# A nanobody against a Nudix-family protein from Bacillota

An arginine projects from a β-strand of the target, a Nudix-family protein from Bacillota, and meets both CDR1 and CDR2 of the starting nanobody. Around it lie loops and helices that mix charged and hydrophobic side chains. All structures and binding outcomes here are computed predictions, not assay measurements.

Target: MEDTQTHDTGVIREKQADEVCDIYDIYGNRTGKTFVRGEPLSDGQYVMVVDVWIVNSKDEILIQKRSDLKKDLPGTWATHSGCVLAGESSQQACIREPLEEIGIHILPSQVHKLNRKVRGKLLSENFVVEQDFDTADAVLQTEEVSQIKWVSVSQLKQMAGHREFYRYPEFFDVVRFLEERRRKRGNRYNLPQQNRKLEERK

Starting nanobody: QVQLVESGGGLVQPGGRLRLSCAASGFWPHTEEGQWYRQSPGTERELVAAIMVQRSFPDYGDSVKGRFTISRDNAKTTVYLEMNSLKPEDTATYYCSADPDNGHYWGRGTQVTVSS

A model of the two together, with the target as the first chain:
Amino acid sequence: MEDTQTHDTGVIREKQADEVCDIYDIYGNRTGKTFVRGEPLSDGQYVMVVDVWIVNSKDEILIQKRSDLKKDLPGTWATHSGCVLAGESSQQACIREPLEEIGIHILPSQVHKLNRKVRGKLLSENFVVEQDFDTADAVLQTEEVSQIKWVSVSQLKQMAGHREFYRYPEFFDVVRFLEERRRKRGNRYNLPQQNRKLEERK
Amino acid sequence: QVQLVESGGGLVQPGGRLRLSCAASGFWPHTEEGQWYRQSPGTERELVAAIMVQRSFPDYGDSVKGRFTISRDNAKTTVYLEMNSLKPEDTATYYCSADPDNGHYWGRGTQVTVSS
């Protein structure tokens, strides 16, 4: 915090240095124990994280470029991820993490839980958020995120193929979500011929 | 259409060493992360080791810490399990998985038997 002359700026105090997380069992139930993030876990103990997939009405995915200061995957394009803090629900973390990292305000009505995956000693709760966020409104936490952009699924597949974007296990579940959303719109337009003509005349 | 194939199992004496491999094929294997599980007769499948990006270091089962090492090749199409100081209680079928909640991402397993 080389720029902090006031010493009393609670906004600048980084949670990651003090992050305390609940310990979960494999079924996603809190065990009543906590740990400081980054400490090893014993068998049967899990940490919960969120992967937040922000999509817009054009079927684009908002991605972030990890800061060069990050210890893992520095400078790699990624989705919006974070640990679920002690006492916090995964939906609360889904709203909090992108707000902190990129300044996006997510409403609960925009959040769709996609699935949960067991990944080693990590429980990943994966969400899709539908919002037409204007990147000009972004406020980046620069020690975490250096850049954001919207990309098409096709562009993202190409980036992942060149290892510019991390290949998430749930990525094709997100693609399927977008395909189903697109099909629902197409099904409305594929009403019986008589009904379709009536809809079009309106 | 990801297919996982485990190899490298066998019969080995206590104190011995084995290297297991898990190769993924098919369209876009997500082998950026990888997991090894094992199952002994009469037990449930248990986590042995995992490489997860969101964790600063690999996860290991308590009984294998310090003896086993999980790693990946540079092309990230193969996940390895180096097993040192093997004990009779390590006898099990070892399975790799890229997504254990999805049955299409499990291999057939490779047998490791540690016996004099």

Numbering is sequential along each chain, with no antibody scheme. Every replacement is made in the binder, on the best design so far, called the incumbent.

## 1. Positions 32 and 100

Glu32 in CDR1 forms salt bridges with target Arg163 and Arg167 and rests against Tyr166. Pro100 in CDR3 grazes target Val118. What are p.Glu32Gln and p.Pro100Ser likely to do to binding?

Likely diminish it greatly. No reliable pose emerges. Lost charge or a looser CDR3 could be responsible, but the pair cannot be separated.

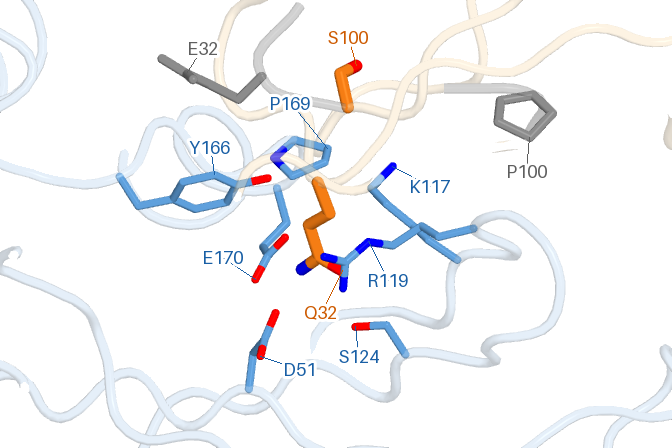
Overlay of p.Glu32Gln and p.Pro100Ser on the earlier pose near target Arg119, Tyr166 and Pro169, with old side chains gray, new ones orange and target residues blue. In every panel, a dashed line is a polar contact in that particular model; the text follows the consensus of the predictions, so the two can differ.

## 2. Positions 28 and 33

In CDR1, Trp28 lies against target Lys157, Ala160, Arg167, Phe171 and Phe172. Glu33 pairs with target Arg119 and both touches and hydrogen-bonds to Tyr166. If p.Trp28Thr and p.Glu33Trp were made, would predicted binding suffer?

Yes, severely, and the binder's placement becomes uncertain. Threonine offers much less surface, while tryptophan cannot form a salt bridge; either may matter.

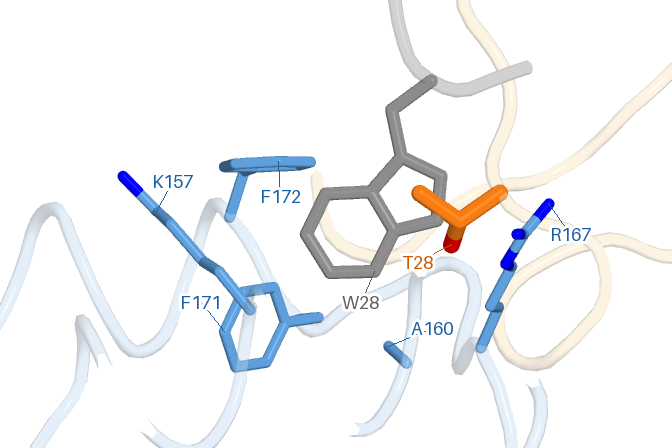
Overlay of p.Trp28Thr on the earlier pose, with target Arg167, Phe171 and Phe172.

## 3. Position 53

Val53 in CDR2 nestles against target Leu73 and Tyr166. Indicate whether p.Val53Thr raises, lowers or preserves predicted binding.

It lowers it sharply, leaving no trustworthy pose. Threonine has nearly valine's shape, so the likely problem is a hydroxyl where the target offers a greasy surface.

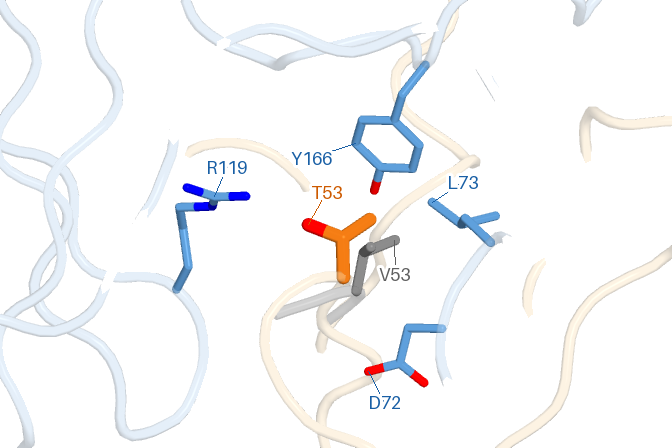
Close-up of p.Val53Thr with target Leu73 and Tyr166.

## 4. Positions 57 and 59

In CDR2, Phe57 covers target Gly38, Glu39 and Pro40, while Asp59 touches target Lys121 and hydrogen-bonds to its backbone. True or false: p.Phe57Gly with p.Asp59Asn would cost the binder some predicted binding.

True, a great deal, and the complex cannot be modelled with confidence. Losing the ring is a plausible cause, though losing the charge beside a lysine may contribute.

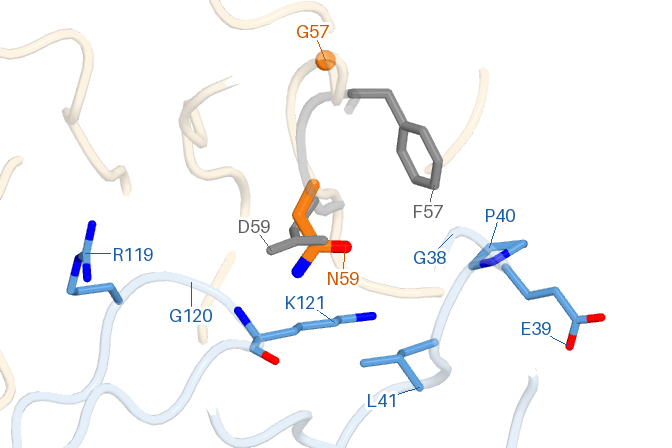
Overlay of p.Phe57Gly and p.Asp59Asn on the earlier pose, with target Pro40 and Lys121.

## 5. Positions 28 and 32

Trp28 occupies the target patch around Phe171 and Phe172, and Glu32 pairs with target Arg163 and Arg167. What are p.Trp28Thr and p.Glu32Ala likely to do to binding?

Likely weaken it drastically. The design finds no convincing position, perhaps because shrinking both side chains leaves CDR1 too little to hold with.

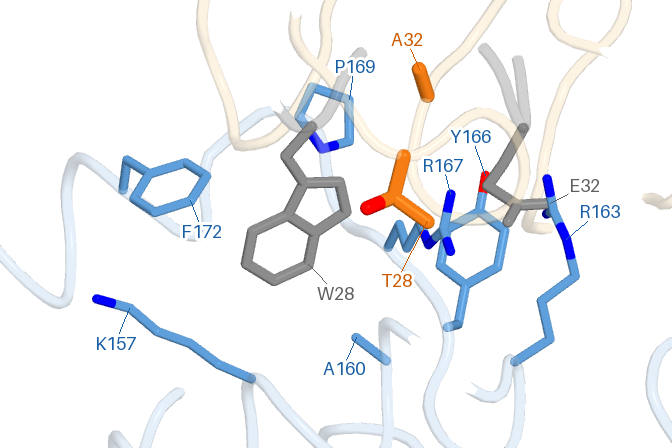
Overlay of p.Trp28Thr and p.Glu32Ala on the earlier pose, with target Arg163, Arg167 and Phe172.

## 6. Position 27

Phe27 in CDR1 leans on target Phe172. If p.Phe27Leu were made, would predicted binding suffer?

Yes, heavily, with no dependable pose. Leucine is still hydrophobic, which suggests that the ring's flat shape or reach matters here.

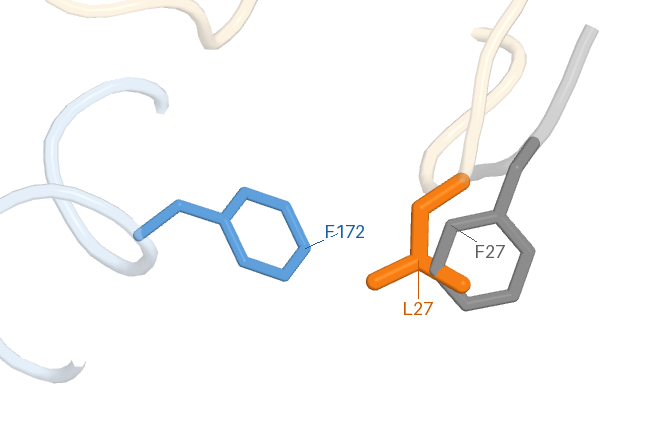
Close-up of p.Phe27Leu with target Phe172.

## 7. Positions 54 and 98

Gln54 in CDR2 hydrogen-bonds to target Asp51 and Arg119. Ala98 in CDR3 just brushes target Pro169. Indicate whether p.Gln54Arg with p.Ala98Tyr raises, lowers or preserves predicted binding.

It raises it, and this design becomes the incumbent, carrying both replacements forward. Arg54 forms a salt bridge with target Asp51 and lies against Val49. Tyr98 only skims target Arg119, Arg167, Tyr168 and Pro169. The new charge pair is an attractive explanation, but neither replacement is tested alone.

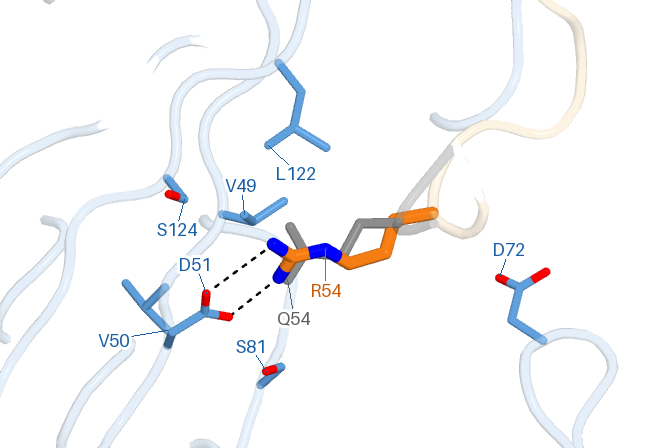
Close-up of p.Gln54Arg with target Val49 and Asp51.

## 8. Position 56

Ser56 in CDR2 makes only glancing contact with target Gly38. True or false: p.Ser56Gly would cost the binder some predicted binding.

True, and the loss is large, with the pose left uncertain. So faint a contact does not explain this; glycine may make the loop too flexible.

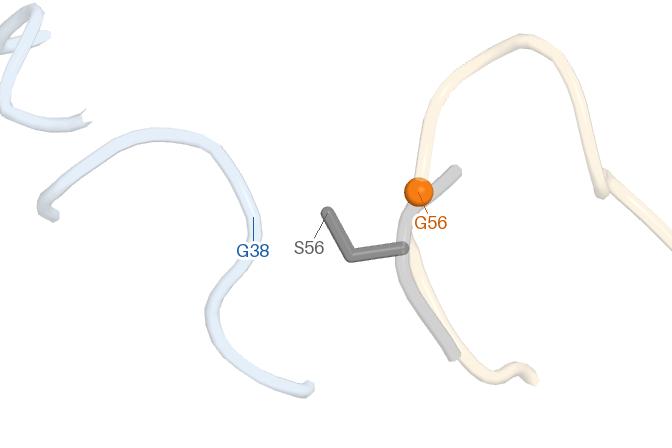
Overlay of p.Ser56Gly on the earlier pose, with target Gly38.

## 9. Positions 55 and 98

Arg55 in CDR2 rests on target Leu122, and Tyr98 sits lightly by target Arg119 and Pro169. What are p.Arg55Glu and p.Tyr98Trp likely to do to binding?

Likely reduce it greatly. No credible complex results. The charge reversal may disturb CDR2, or the larger ring may crowd CDR3.

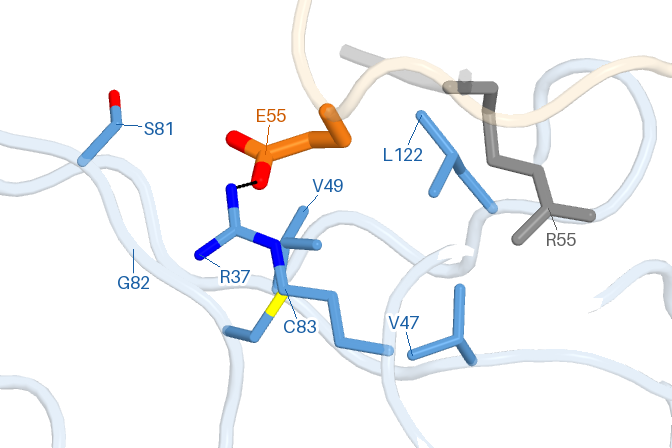
Close-up of p.Arg55Glu with target Val49 and Leu122.

## 10. Position 98

Tyr98 has only slight contact with target Arg119, Arg167, Tyr168 and Pro169. If p.Tyr98Leu were made, would predicted binding suffer?

Yes, badly, and the binder cannot be placed reliably. The contacts do not explain why. Since the starting design docks with alanine here, leucine's branched bulk may simply fit poorly.

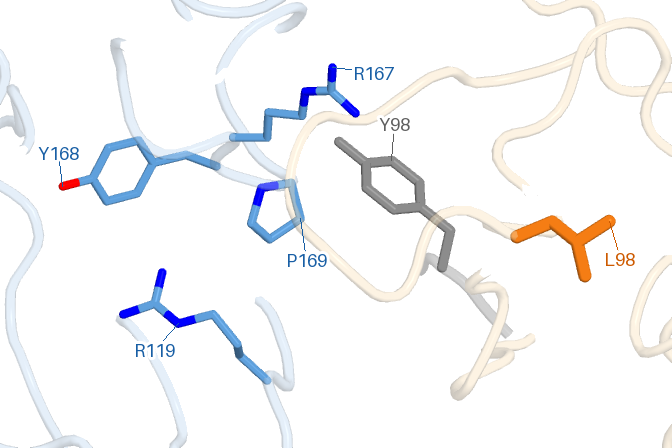
Close-up of p.Tyr98Leu with target Arg119, Tyr168 and Pro169.

## 11. Position 100

Pro100 scarcely reaches target Val118. Indicate whether p.Pro100Ile raises, lowers or preserves predicted binding.

It lowers it steeply, and no firm pose remains. The earlier design with serine here also fares poorly, so proline may serve by constraining the CDR3 backbone.

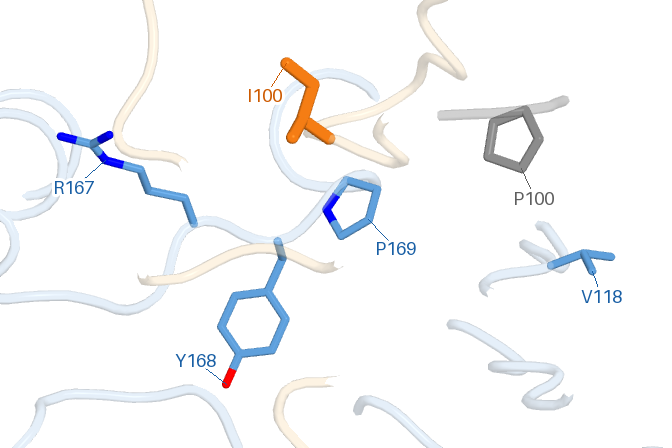
Overlay of p.Pro100Ile on the earlier pose, with target Val118 and Pro169.

## 12. Positions 28 and 98

In the incumbent, Trp28 contacts target Ala160, Arg167, Phe171 and Phe172, while Tyr98 skims Arg119 and the target's Arg167 to Pro169 stretch. True or false: p.Trp28Tyr with p.Tyr98His would cost the binder some predicted binding.

False; predicted binding is about the same, and the incumbent stays. Tyr28 touches only target Arg167, His98 brushes target Arg119 and Arg167, and Asp59 loses its hydrogen bond to the target's Lys121 backbone. Aromatic rings may suffice at both positions, although the thinner contacts do not explain the tie.

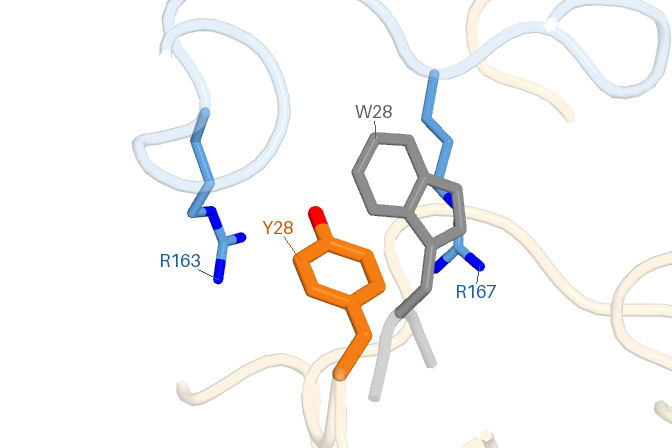
Close-up of p.Trp28Tyr with target Arg163 and Arg167, the old binder laid onto the new pose.

## 13. Positions 33 and 54

Glu33 engages target Arg119 and Tyr166, and Arg54 engages target Asp51 and Val49. What are p.Glu33Tyr and p.Arg54Asn likely to do to binding?

Likely diminish it severely. The model settles on no clear pose. Each replacement removes a salt-bridging charge, and their shares of the loss are unknown.

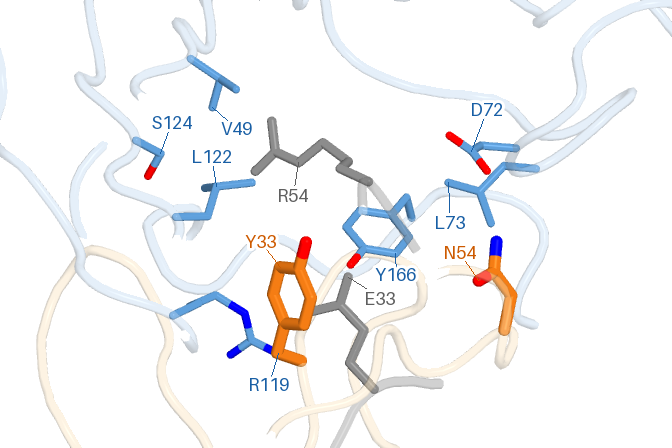
Overlay of p.Glu33Tyr and p.Arg54Asn on the earlier pose, with target Val49, Arg119 and Tyr166.

## 14. Position 33

Glu33 pairs with target Arg119 while touching and hydrogen-bonding to Tyr166. If p.Glu33Asp were made, would predicted binding suffer?

Yes, greatly. Asp33 keeps the salt bridge but loses Tyr166, and the binder shifts. Its Thr31 trades a hydrogen bond to target Arg163 for contact with Leu73, Arg54 meets target Tyr166, and Arg55 pairs with target Glu19. Meanwhile Phe27 leaves target Phe172 and Gln35 leaves target Arg119. Charge alone seems insufficient: glutamate's extra methylene probably lets it reach both partners.

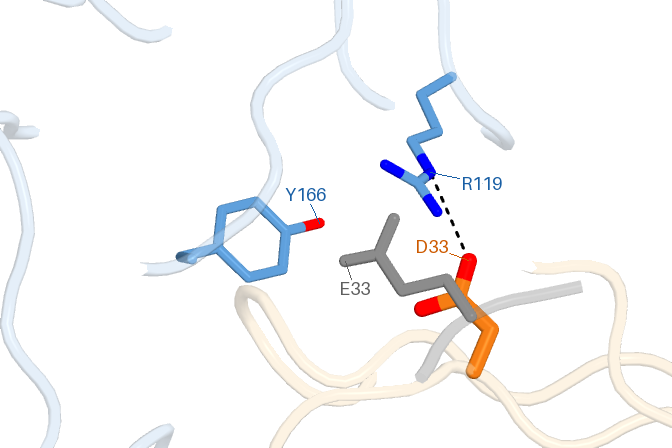
Close-up of p.Glu33Asp with target Arg119 and Tyr166.

## 15. Positions 28 and 33

Trp28 still lies by target Phe171 and Phe172, and Glu33 by target Arg119 and Tyr166. Indicate whether p.Trp28Thr with p.Glu33Trp, now alongside Arg54 and Tyr98, raises, lowers or preserves predicted binding.

It again lowers it greatly, without a believable pose. The incumbent's gains apparently cannot offset losing the ring at 28 and the acid at 33 together.

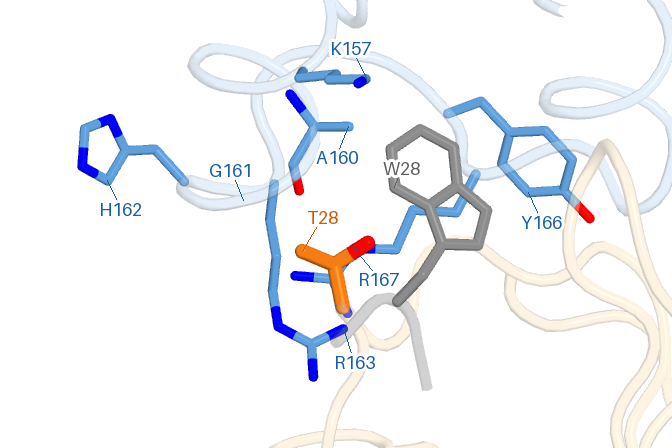
Overlay of p.Trp28Thr on the earlier pose, with target Lys157, Ala160 and Arg167.

## 16. Positions 28 and 98

Trp28 spreads across target Ala160, Arg167, Phe171 and Phe172, whereas Tyr98 lightly meets the target near Pro169. True or false: p.Trp28Phe with p.Tyr98Leu would cost the binder some predicted binding.

True, much is lost, and the docking is uncertain. Leu98 alone produces such a drop, so this says little about phenylalanine at 28.

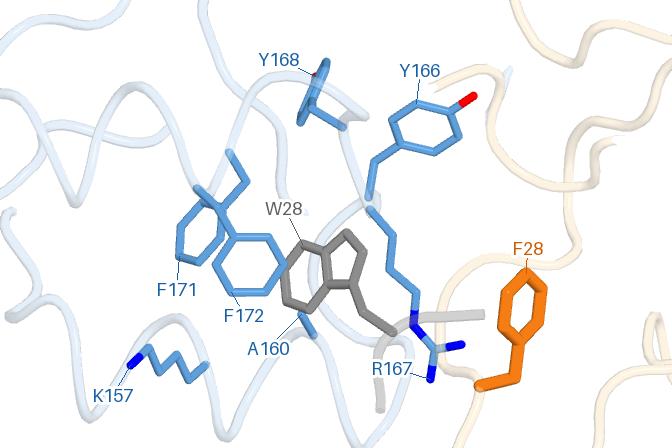
Overlay of p.Trp28Phe on the earlier pose, with target Arg167, Phe171 and Phe172.

## 17. Positions 32 and 55

In the incumbent, Glu32 forms a salt bridge with target Arg163, and Arg55 lies on target Leu122. What are p.Glu32Gly and p.Arg55Glu likely to do to binding?

Likely erode it badly, leaving the pose unresolved. Both designs with Glu55 fare poorly, which casts suspicion on it, but glycine could also loosen CDR1.

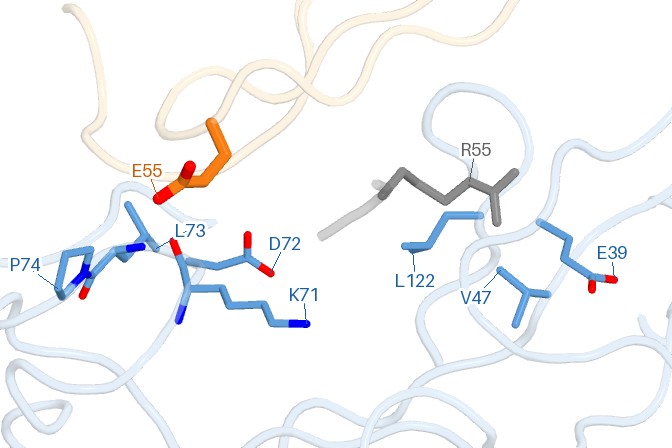
Overlay of p.Arg55Glu on the earlier pose, with target Glu39, Asp72 and Leu122.

## 18. Position 29

Pro29 in CDR1 hydrogen-bonds through its backbone to target Arg167. If p.Pro29Ser were made, would predicted binding suffer?

No, it is predicted to improve, and this design becomes the incumbent. Ser29 keeps that bond. Trp28 gains a hydrogen bond to the target's Arg167 backbone, Glu32 meets target Leu73, and Pro100 settles onto target Val118. In exchange, Thr31 and Glu32 release target Arg163, and Asp59 loses its bond to the target's Lys121 backbone. Removing proline's constraint probably lets CDR1 seat better, and the Glu32 salt bridge appears dispensable.

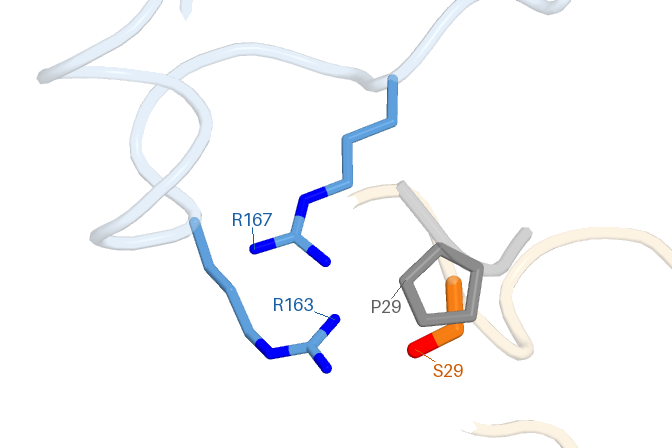
Close-up of p.Pro29Ser with target Arg163 and Arg167.

## What the target wants

The best design carries p.Pro29Ser, p.Gln54Arg and p.Ala98Tyr. It has a confidently modelled interface and is predicted to bind far better than the start.

Final nanobody: QVQLVESGGGLVQPGGRLRLSCAASGFWSHTEEGQWYRQSPGTERELVAAIMVRRSFPDYGDSVKGRFTISRDNAKTTVYLEMNSLKPEDTATYYCSYDPDNGHYWGRGTQVTVSS

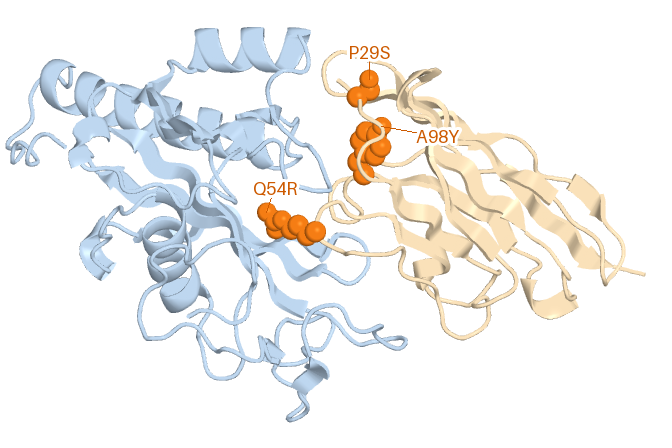
The final complex, target pale blue and binder pale orange, with side chains that differ from the start as orange spheres.

In CDR1, the predictions favor phenylalanine at 27 against target Phe172, an aromatic ring at 28 near target Arg167, and serine over proline at 29. Glutamate at 33 has the charge and length to link target Arg119 and Tyr166.

In CDR2, they favor nonpolar valine at 53 against target Leu73, serine at 56, and arginine at 54 facing target Asp51. In CDR3, they favor proline at 100 and tyrosine, or perhaps histidine, at 98. The gain from Arg54 and Tyr98 is seen only jointly. Glu32, Arg55, Phe57 and Asp59 are worth keeping, though each is changed only in combination.

The predictions disfavor leucine at 27 or 98, aspartate at 33, threonine at 53, glycine at 56 and isoleucine at 100. Paired replacements also caution against threonine at 28, aromatics at 33 and glutamate at 55. At this site, neither a conservative replacement nor a faint contact makes a change safe.